Substitutions in a minibinder against a sensory transduction regulator

The target was the sensory transduction regulator from Megamonas hypermegale.

Target sequence: MNNKAAKFQEYLTANNITGFNHEEFSDEFHTVMFRSRIMIKGQEIPMAIILDDSIYRMIRIQLVSSVENTTEVVSYLNKLNAKYKSYKFYLTEQNNLILDSCIMGKDEDESEVIIAVLNNIIKQMQDEYSDLMHVVWSK

Starting binder sequence: SPEDFDPSKFYTPEEFEAKKKFSKERWLELEPIVEEIEEAGLYGGVSEEEYEELREQKDYYYYFYLNFLNYEKQQQ

The predicted pose of the binder on its target:
């Protein structure tokens, strides 16, 4: 397990956080994905914390799978991206709606920062989710 | 791949099916209630705010259900 992931696992254990499972990848950067779910407006939504040998820490949330209303959604996501500084919304090539937050740093133990950013995202999404979902699911 | 959100990595099969079923059941419970209010006209005698909250909850459970169906399609 890379050093950032090992520190994050220690943090989870020390704080009695039990909702994560992790997977180690045999890739160049020794990536570890910590998988959990977050609660937004009564729905449990997939979220991962992705840690590797780089200076980056990634929080990734998949809000919707296979968006059909792509033109309207992309236009709306542009408005959200202009509003918020610390994360971005986008559609993948498979039209999955992703929220990414990337935290850059040299310290291998930034677990408190990662969790603080995640909690802020969850709080802000309680306010944004309704309007976003009406755009996604409207035809 | 670390980039792929595979629902089987985030839910047990039992948990996934239970949440999908719950969302469908809640949507179907609320749909006739909302429809009755809409057919009555003038918000069915409830406030505009009360009607909109109820309709939004119905829509949320429908959206939750649709999203679970989309996750299943990505498994295939």
């Amino acid at each position: 397990m890379n050093n950032k992931a090992a520190k994050f696992q220690e943090y989870l254990t020390a704080n009695n956080i039990t909702g994560f499972n992790h997977e180690e990848f045999s890739d160049e950067f020794h990536t570890v994905m910590f998988r959990s779910r977050i609660m937004i407006k009564g729905q449990e939504i997939p979220m991962a914390i992705i840690l590797d040998d780089s200076i980056y820490r990634m929080i990734r949330i998949q809000l919707v799978s296979s968006v059909e209303n792509t033109t309207e959604v992309v236009s709306y996501l542009n408005k959200l991206n202009a509003k918020y500084k610390s994360y971005k919304f986008y559609l993948t090539e498979q039209n999955n709606l992703i929220l990414d937050s990337c935290i850059m740093g040299k310290d291998e133990d930034e677990s408190e920062v990662i969790i603080a950013v995640l909690n802020n995202i969850i709080k802000q999404m309680q306010d944004e989710y309704s309007d976003l979902m009406h755009v996604v699911w409207s035809k | 791949s670390p980039e792929d959100f595979d629902p089987s990595k985030f839910y047990t099969p039992e948990e996934f099916e239970a949440k999908k079923k719950f969302s469908k059941e809640r949507w179907l419970e609320l749909e006739p209630i909302v429809e009755e209010i809409e057919e009555a006209g003038l918000y069915g005698g409830v406030s505009e705010e009360e009607y909109e909250e109820l309709r939004e909850q119905k829509d949320y459970y429908y959206y939750f259900y649709l999203n679970f169906l989309n996750y299943e399609k990505q498994q295939q």

All structures and binding outcomes here were predicted by computation, and none was measured in an experiment.

Step 1. All told, the L66Y variant was predicted to bind about as well as the starting design. Position 66, in the binder's second helix, lay against target W137 as either leucine or tyrosine, so the aromatic ring found no additional partner. Binder Y71 lost its packing against target S65. The starting design remained the best so far.

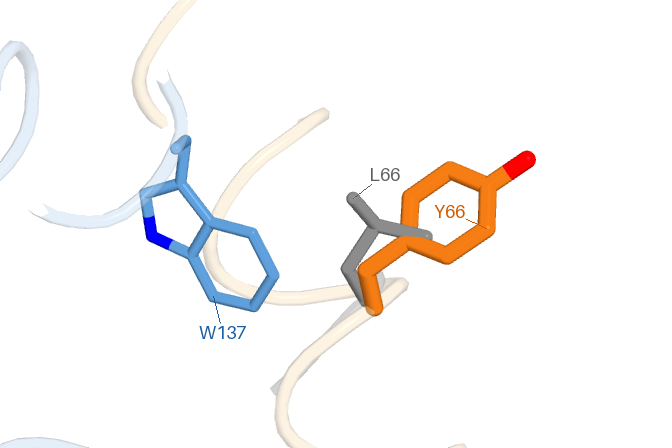
L66Y beside target W137, with the old side chain in gray, the new one in orange and the target in blue. Only one of the repeated predictions is pictured each time, with dashes for its possible hydrogen bonds; some don't hold up in repeat predictions, and the text doesn't count them.

Step 2. With K19Q, the modelled complex seemed just as tightly bound. In the binder's first helix, lysine had formed a salt bridge with target E44, and glutamine made a hydrogen bond to the same residue. A neutral donor apparently served about as well as a charge. The substitution was not kept.

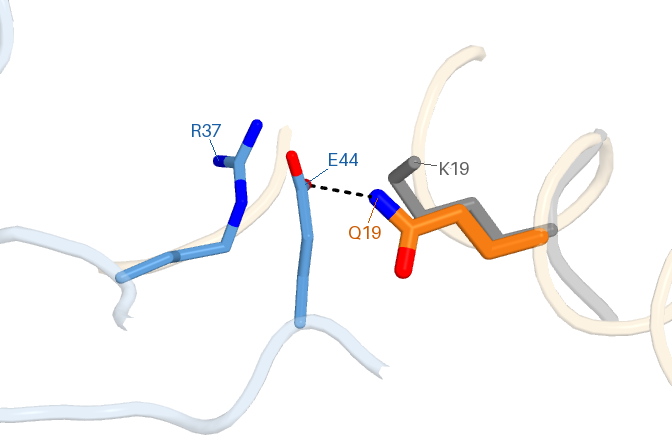
K19Q with target R37 and E44.

Step 3. For Y71M, predicted binding was greatly improved relative to the best design so far. The second-helix tyrosine had rested against target P46 and S65 and hydrogen-bonded to the backbone of target Q62. Methionine only grazed S65, while binder F68 gained packing against target Q43. These contacts did not readily explain so large a gain, although the rigid ring may have fitted its site poorly. Y71M was carried forward.

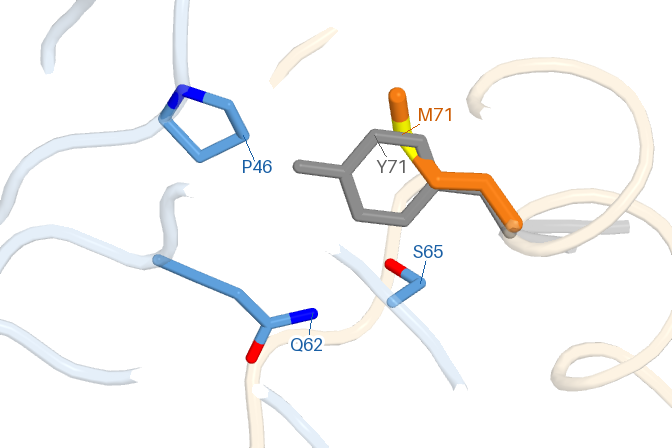
Y71M with target P46, Q62 and S65.

Step 4. P2L and D59Q were evaluated together for their effect on binding, and the prediction was neutral. In the binder's N-terminal loop, proline had leaned on target F25, whereas leucine only brushed target R60. In the second helix, position 59 stayed in marginal contact with target H134. Neither substitution was kept.

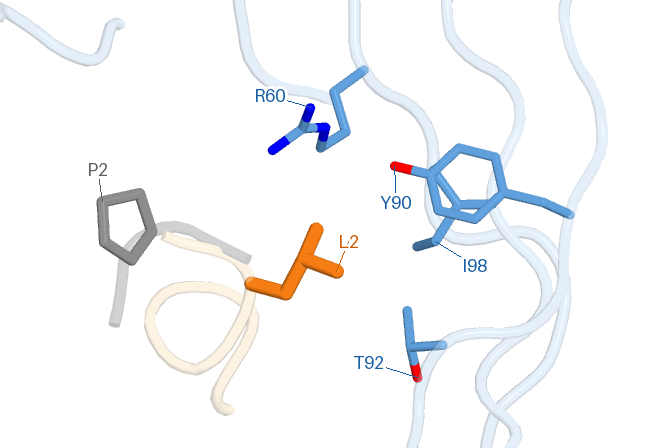
P2L, with the old binder laid onto the new pose, near target R60, Y90, T92 and I98.

Step 5. All told, the Y60L variant was predicted to bind more strongly. This second-helix leucine kept the tyrosine's packing against target K41, Y129 and S130 and also reached M133, a suitably nonpolar partner. Binder E56 gained a salt bridge to target K41 and contact with S130, suggesting that the smaller side chain let the helix settle closer. Elsewhere, binder F64 and F68 lost contact with target G42 and Q43, respectively, and binder K19 came near the similarly charged target R37. Y60L was carried forward.

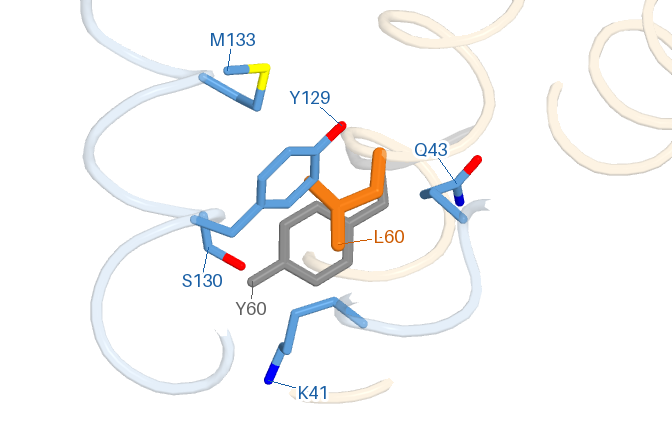
Y60L with target K41, Q43, Y129, S130 and M133.

Step 6. With Q57Y, the complex seemed about as tightly bound in the prediction. The second-helix glutamine had scarcely reached target K41, whereas tyrosine packed against it, and binder Q74 gained a hydrogen bond to target S65. The extra contacts brought no evident benefit, and Q57 was retained.

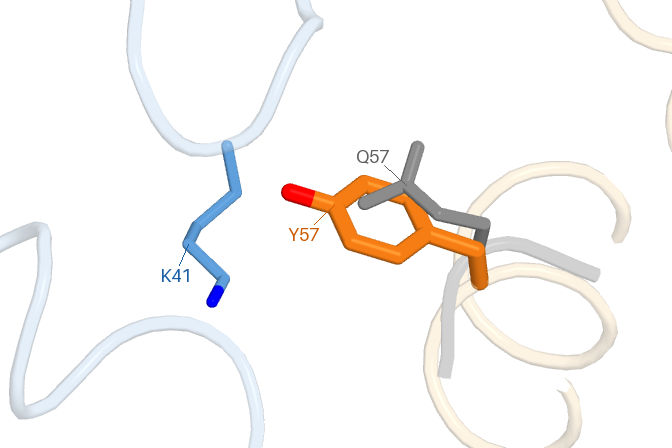
Q57Y beside target K41.

Step 7. For F10Q, predicted binding was weakened relative to the best design so far. The binder's loop phenylalanine had packed against target R35, P46 and M47. Glutamine kept the backbone hydrogen bond to target R37, lay along R35, S36, R37 and P46, and hydrogen-bonded to the M47 backbone. Binder P7 also gained contact with target P46 and Q62. An amide is costly to strip of water, so the ring probably covered these strands more favorably. F10 stayed.

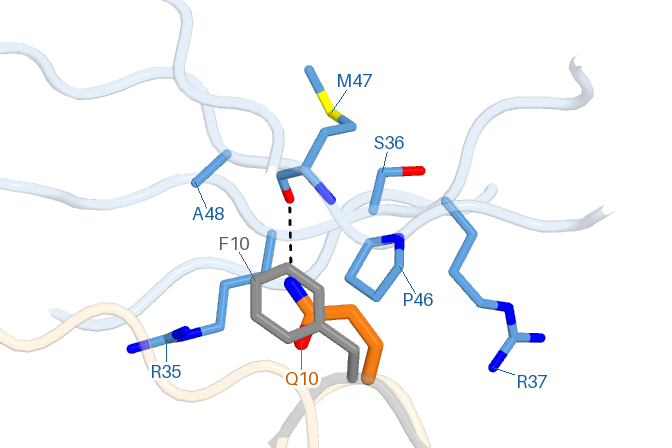
F10Q with target R35, S36, R37, P46, M47 and A48.

Step 8. F5V and N67T were evaluated together, and the predicted effect on binding was strongly unfavorable. Binder F5 had reached from the loop across target P46, M47, A48, R60 and Q62. Of these, valine kept only R60, though its backbone hydrogen-bonded to target R35. In the second helix, N67 had packed against target V64 and W137 and hydrogen-bonded to the S65 backbone, whereas threonine merely skimmed L63 and W137. Binder L60 also lost target M133. Either substitution could have driven the decline, and both were dropped.

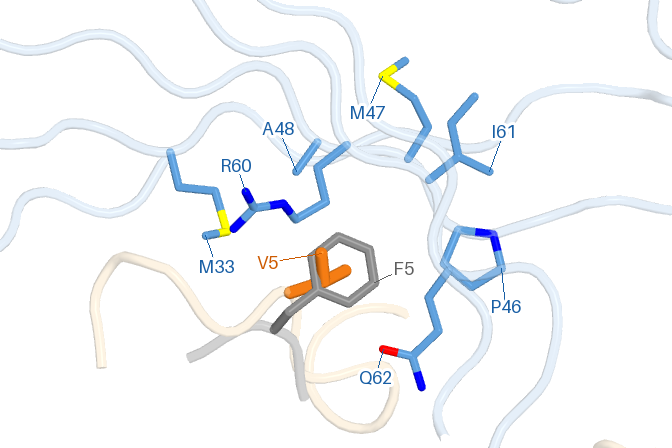
F5V with target M33, P46, M47, A48, R60, I61 and Q62.

Step 9. All told, the D4S variant was predicted to bind no differently. The binder's loop aspartate had only a glancing contact with target M33, and serine had no persistent partner, so there seemed to be little to lose. The substitution was not kept.

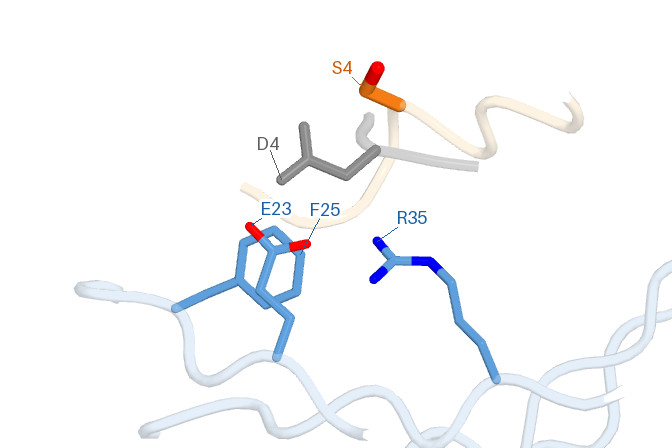
D4S with target E23, F25 and R35.

Step 10. With Y61N, the modelled complex seemed just as tightly bound. The second-helix tyrosine had rested on target Q43, which asparagine hardly reached. That packing therefore appeared to contribute little. The best design so far kept Y61.

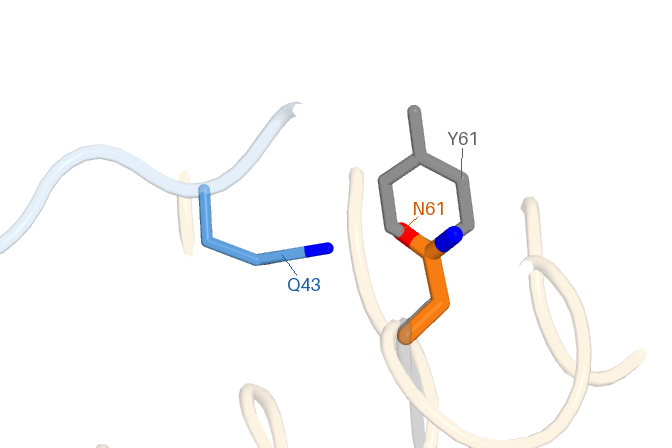
Y61N beside target Q43.

Step 11. For D59Y, computed binding was essentially unchanged. Both side chains lay against target H134 from the binder's second helix, suggesting that this site had no strong preference between a carboxylate and an aromatic ring. D59 was retained.

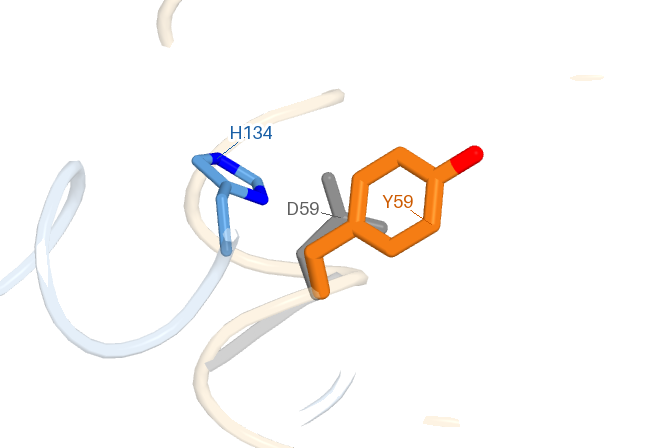
D59Y beside target H134.

Step 12. D6S and F64S were evaluated together, and the predicted effect on binding was favorable. Binder loop position 6 had no lasting target contact before or after. In the second helix, F64 had pressed against target Q43 and E44, while serine hydrogen-bonded to Q43, plausibly a better match for this polar patch. Binder D4 gained a backbone hydrogen bond to target R35, and binder F5 and L60 added packing against target M33 and Q43, respectively, though binder F10 lost target M47. Neither substitution was tested alone, so the gain belonged to the pair, and both were carried forward.

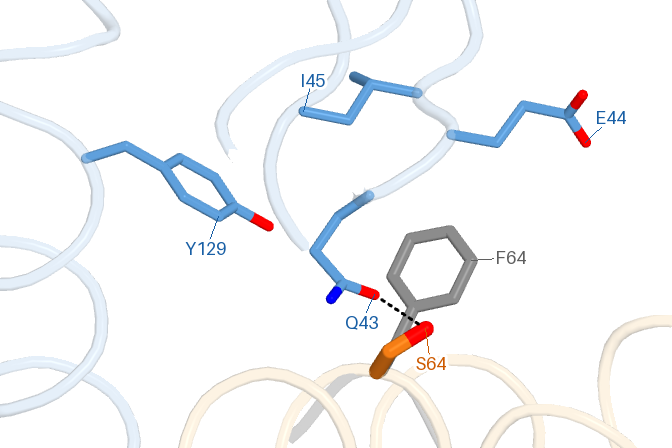
F64S with target Q43, E44, I45 and Y129.

Step 13. All told, the variant with K9W and E15W was predicted to bind more weakly. Binder K9 in the loop and E15 in the first helix had formed salt bridges with target E23 and R37, respectively. W9 instead packed against target M33, R35 and A48, with a backbone hydrogen bond to R35, and W15 lay on target R37. Binder F5 lost target M33 and P46, and binder D4 lost its hydrogen bond. Lost charge pairing or crowding of the loop could have been responsible, but the two substitutions were not separated. Both were dropped.

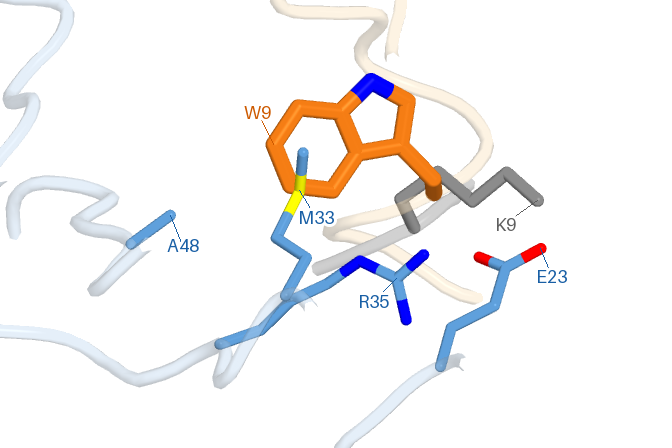
K9W with target E23, M33, R35 and A48.

Step 14. With D4L, the predicted complex seemed about as tightly bound. Leucine preserved the loop's backbone hydrogen bond to target R35 and added packing against target F25 and M33. Meanwhile, binder P2 left target F25 and T31 for Q94, so one set of contacts may simply have replaced another. D4 stayed.

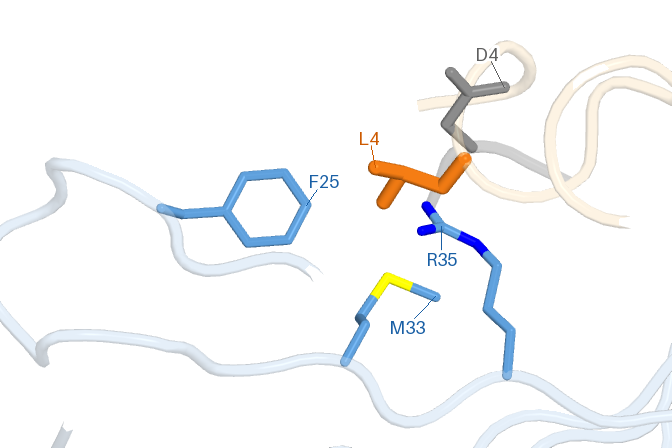
D4L with target F25, M33 and R35.

Step 15. For Y61F, predicted binding was about level with the best design so far. The second-helix ring still rested on target Q43, suggesting that the hydroxyl was dispensable. Binder L60 lost contact with target K41. The substitution was not kept.

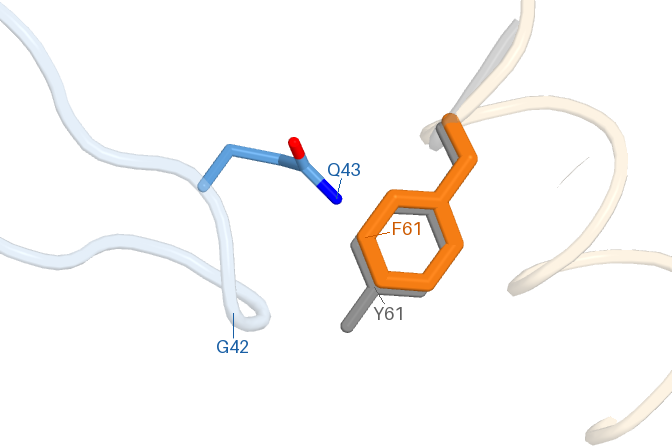
Y61F with target G42 and Q43.

Step 16. K9R and E56D were evaluated together, and the binding prediction was neutral. In the binder's loop, arginine stayed against the positively charged target R35 but lacked the lysine's salt bridge to target E23. In the second helix, aspartate kept the salt bridge to target K41 and the hydrogen bond to target S130, although binder positions 56 and 60 both stopped packing against S130. Neither substitution was carried forward.

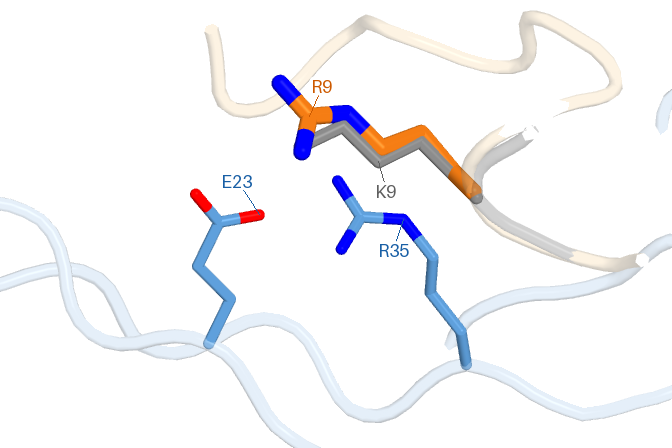
K9R with target E23 and R35.

Step 17. All told, the L60Y variant was predicted to bind more weakly. Restoring tyrosine to the second helix removed the contact with target M133, and binder E56 lost its salt bridge to target K41 along with its hydrogen bond and packing to S130. This mirrored step 5 and supported the inference that leucine helped both through its own fit and by making room for E56. L60 was retained.

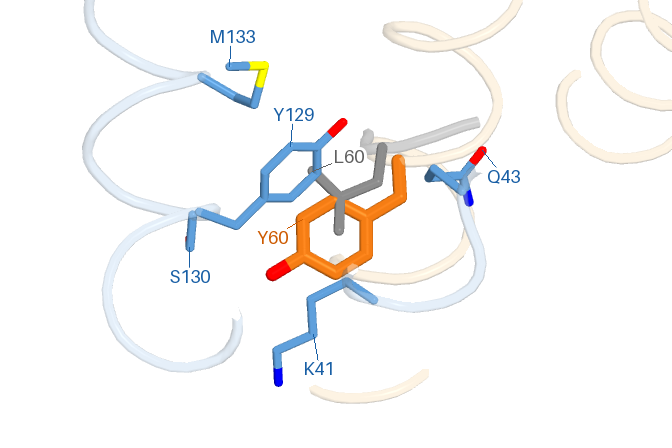
L60Y with target K41, Q43, Y129, S130 and M133.

The best design overall combined D6S, Y60L, F64S and Y71M. It was predicted to bind far better than the starting design, and its interface was modelled with confidence.

Final binder sequence: SPEDFSPSKFYTPEEFEAKKKFSKERWLELEPIVEEIEEAGLYGGVSEEEYEELREQKDLYYYSYLNFLNMEKQQQ

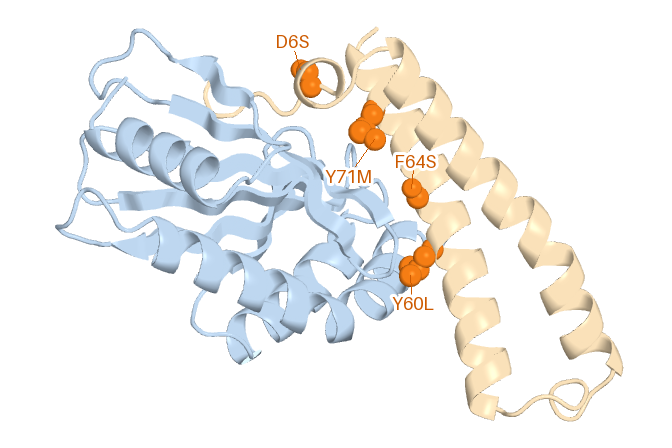
The whole final complex, with the target in pale blue, the binder in pale orange and the side chains that differ from the start as orange spheres.

Along the target's strands, the predictions favored aromatic side chains in the binder's loop: F10 over target R35 and P46, and probably F5 across the patch around target P46, A48 and R60. They also favored keeping binder K9 and E15 opposite target E23 and R37, although the salt bridge to E23 appeared dispensable. At binder position 19, either lysine or glutamine suited target E44.

In the binder's second helix, the predictions favored leucine at 60 against target Y129 and M133, an acidic residue at 56 for target K41 and S130, and, by a large margin, flexible methionine over tyrosine at 71. A small polar serine at 64, facing target Q43, was favored in combination with D6S. Binder N67 linked the target's S65 backbone and W137. Binder Y63 lay against target M133, H134 and W137, and binder N70 and Q74 hydrogen-bonded around target S65 and S66, but these three positions were never varied.

The predictions argued against tyrosine at binder positions 60 and 71, glutamine at 10, F5V combined with N67T, and paired tryptophans at 9 and 15. Changes at binder positions 4, 57, 59, 61 and 66 made little difference, and added contacts alone were a poor guide to predicted binding.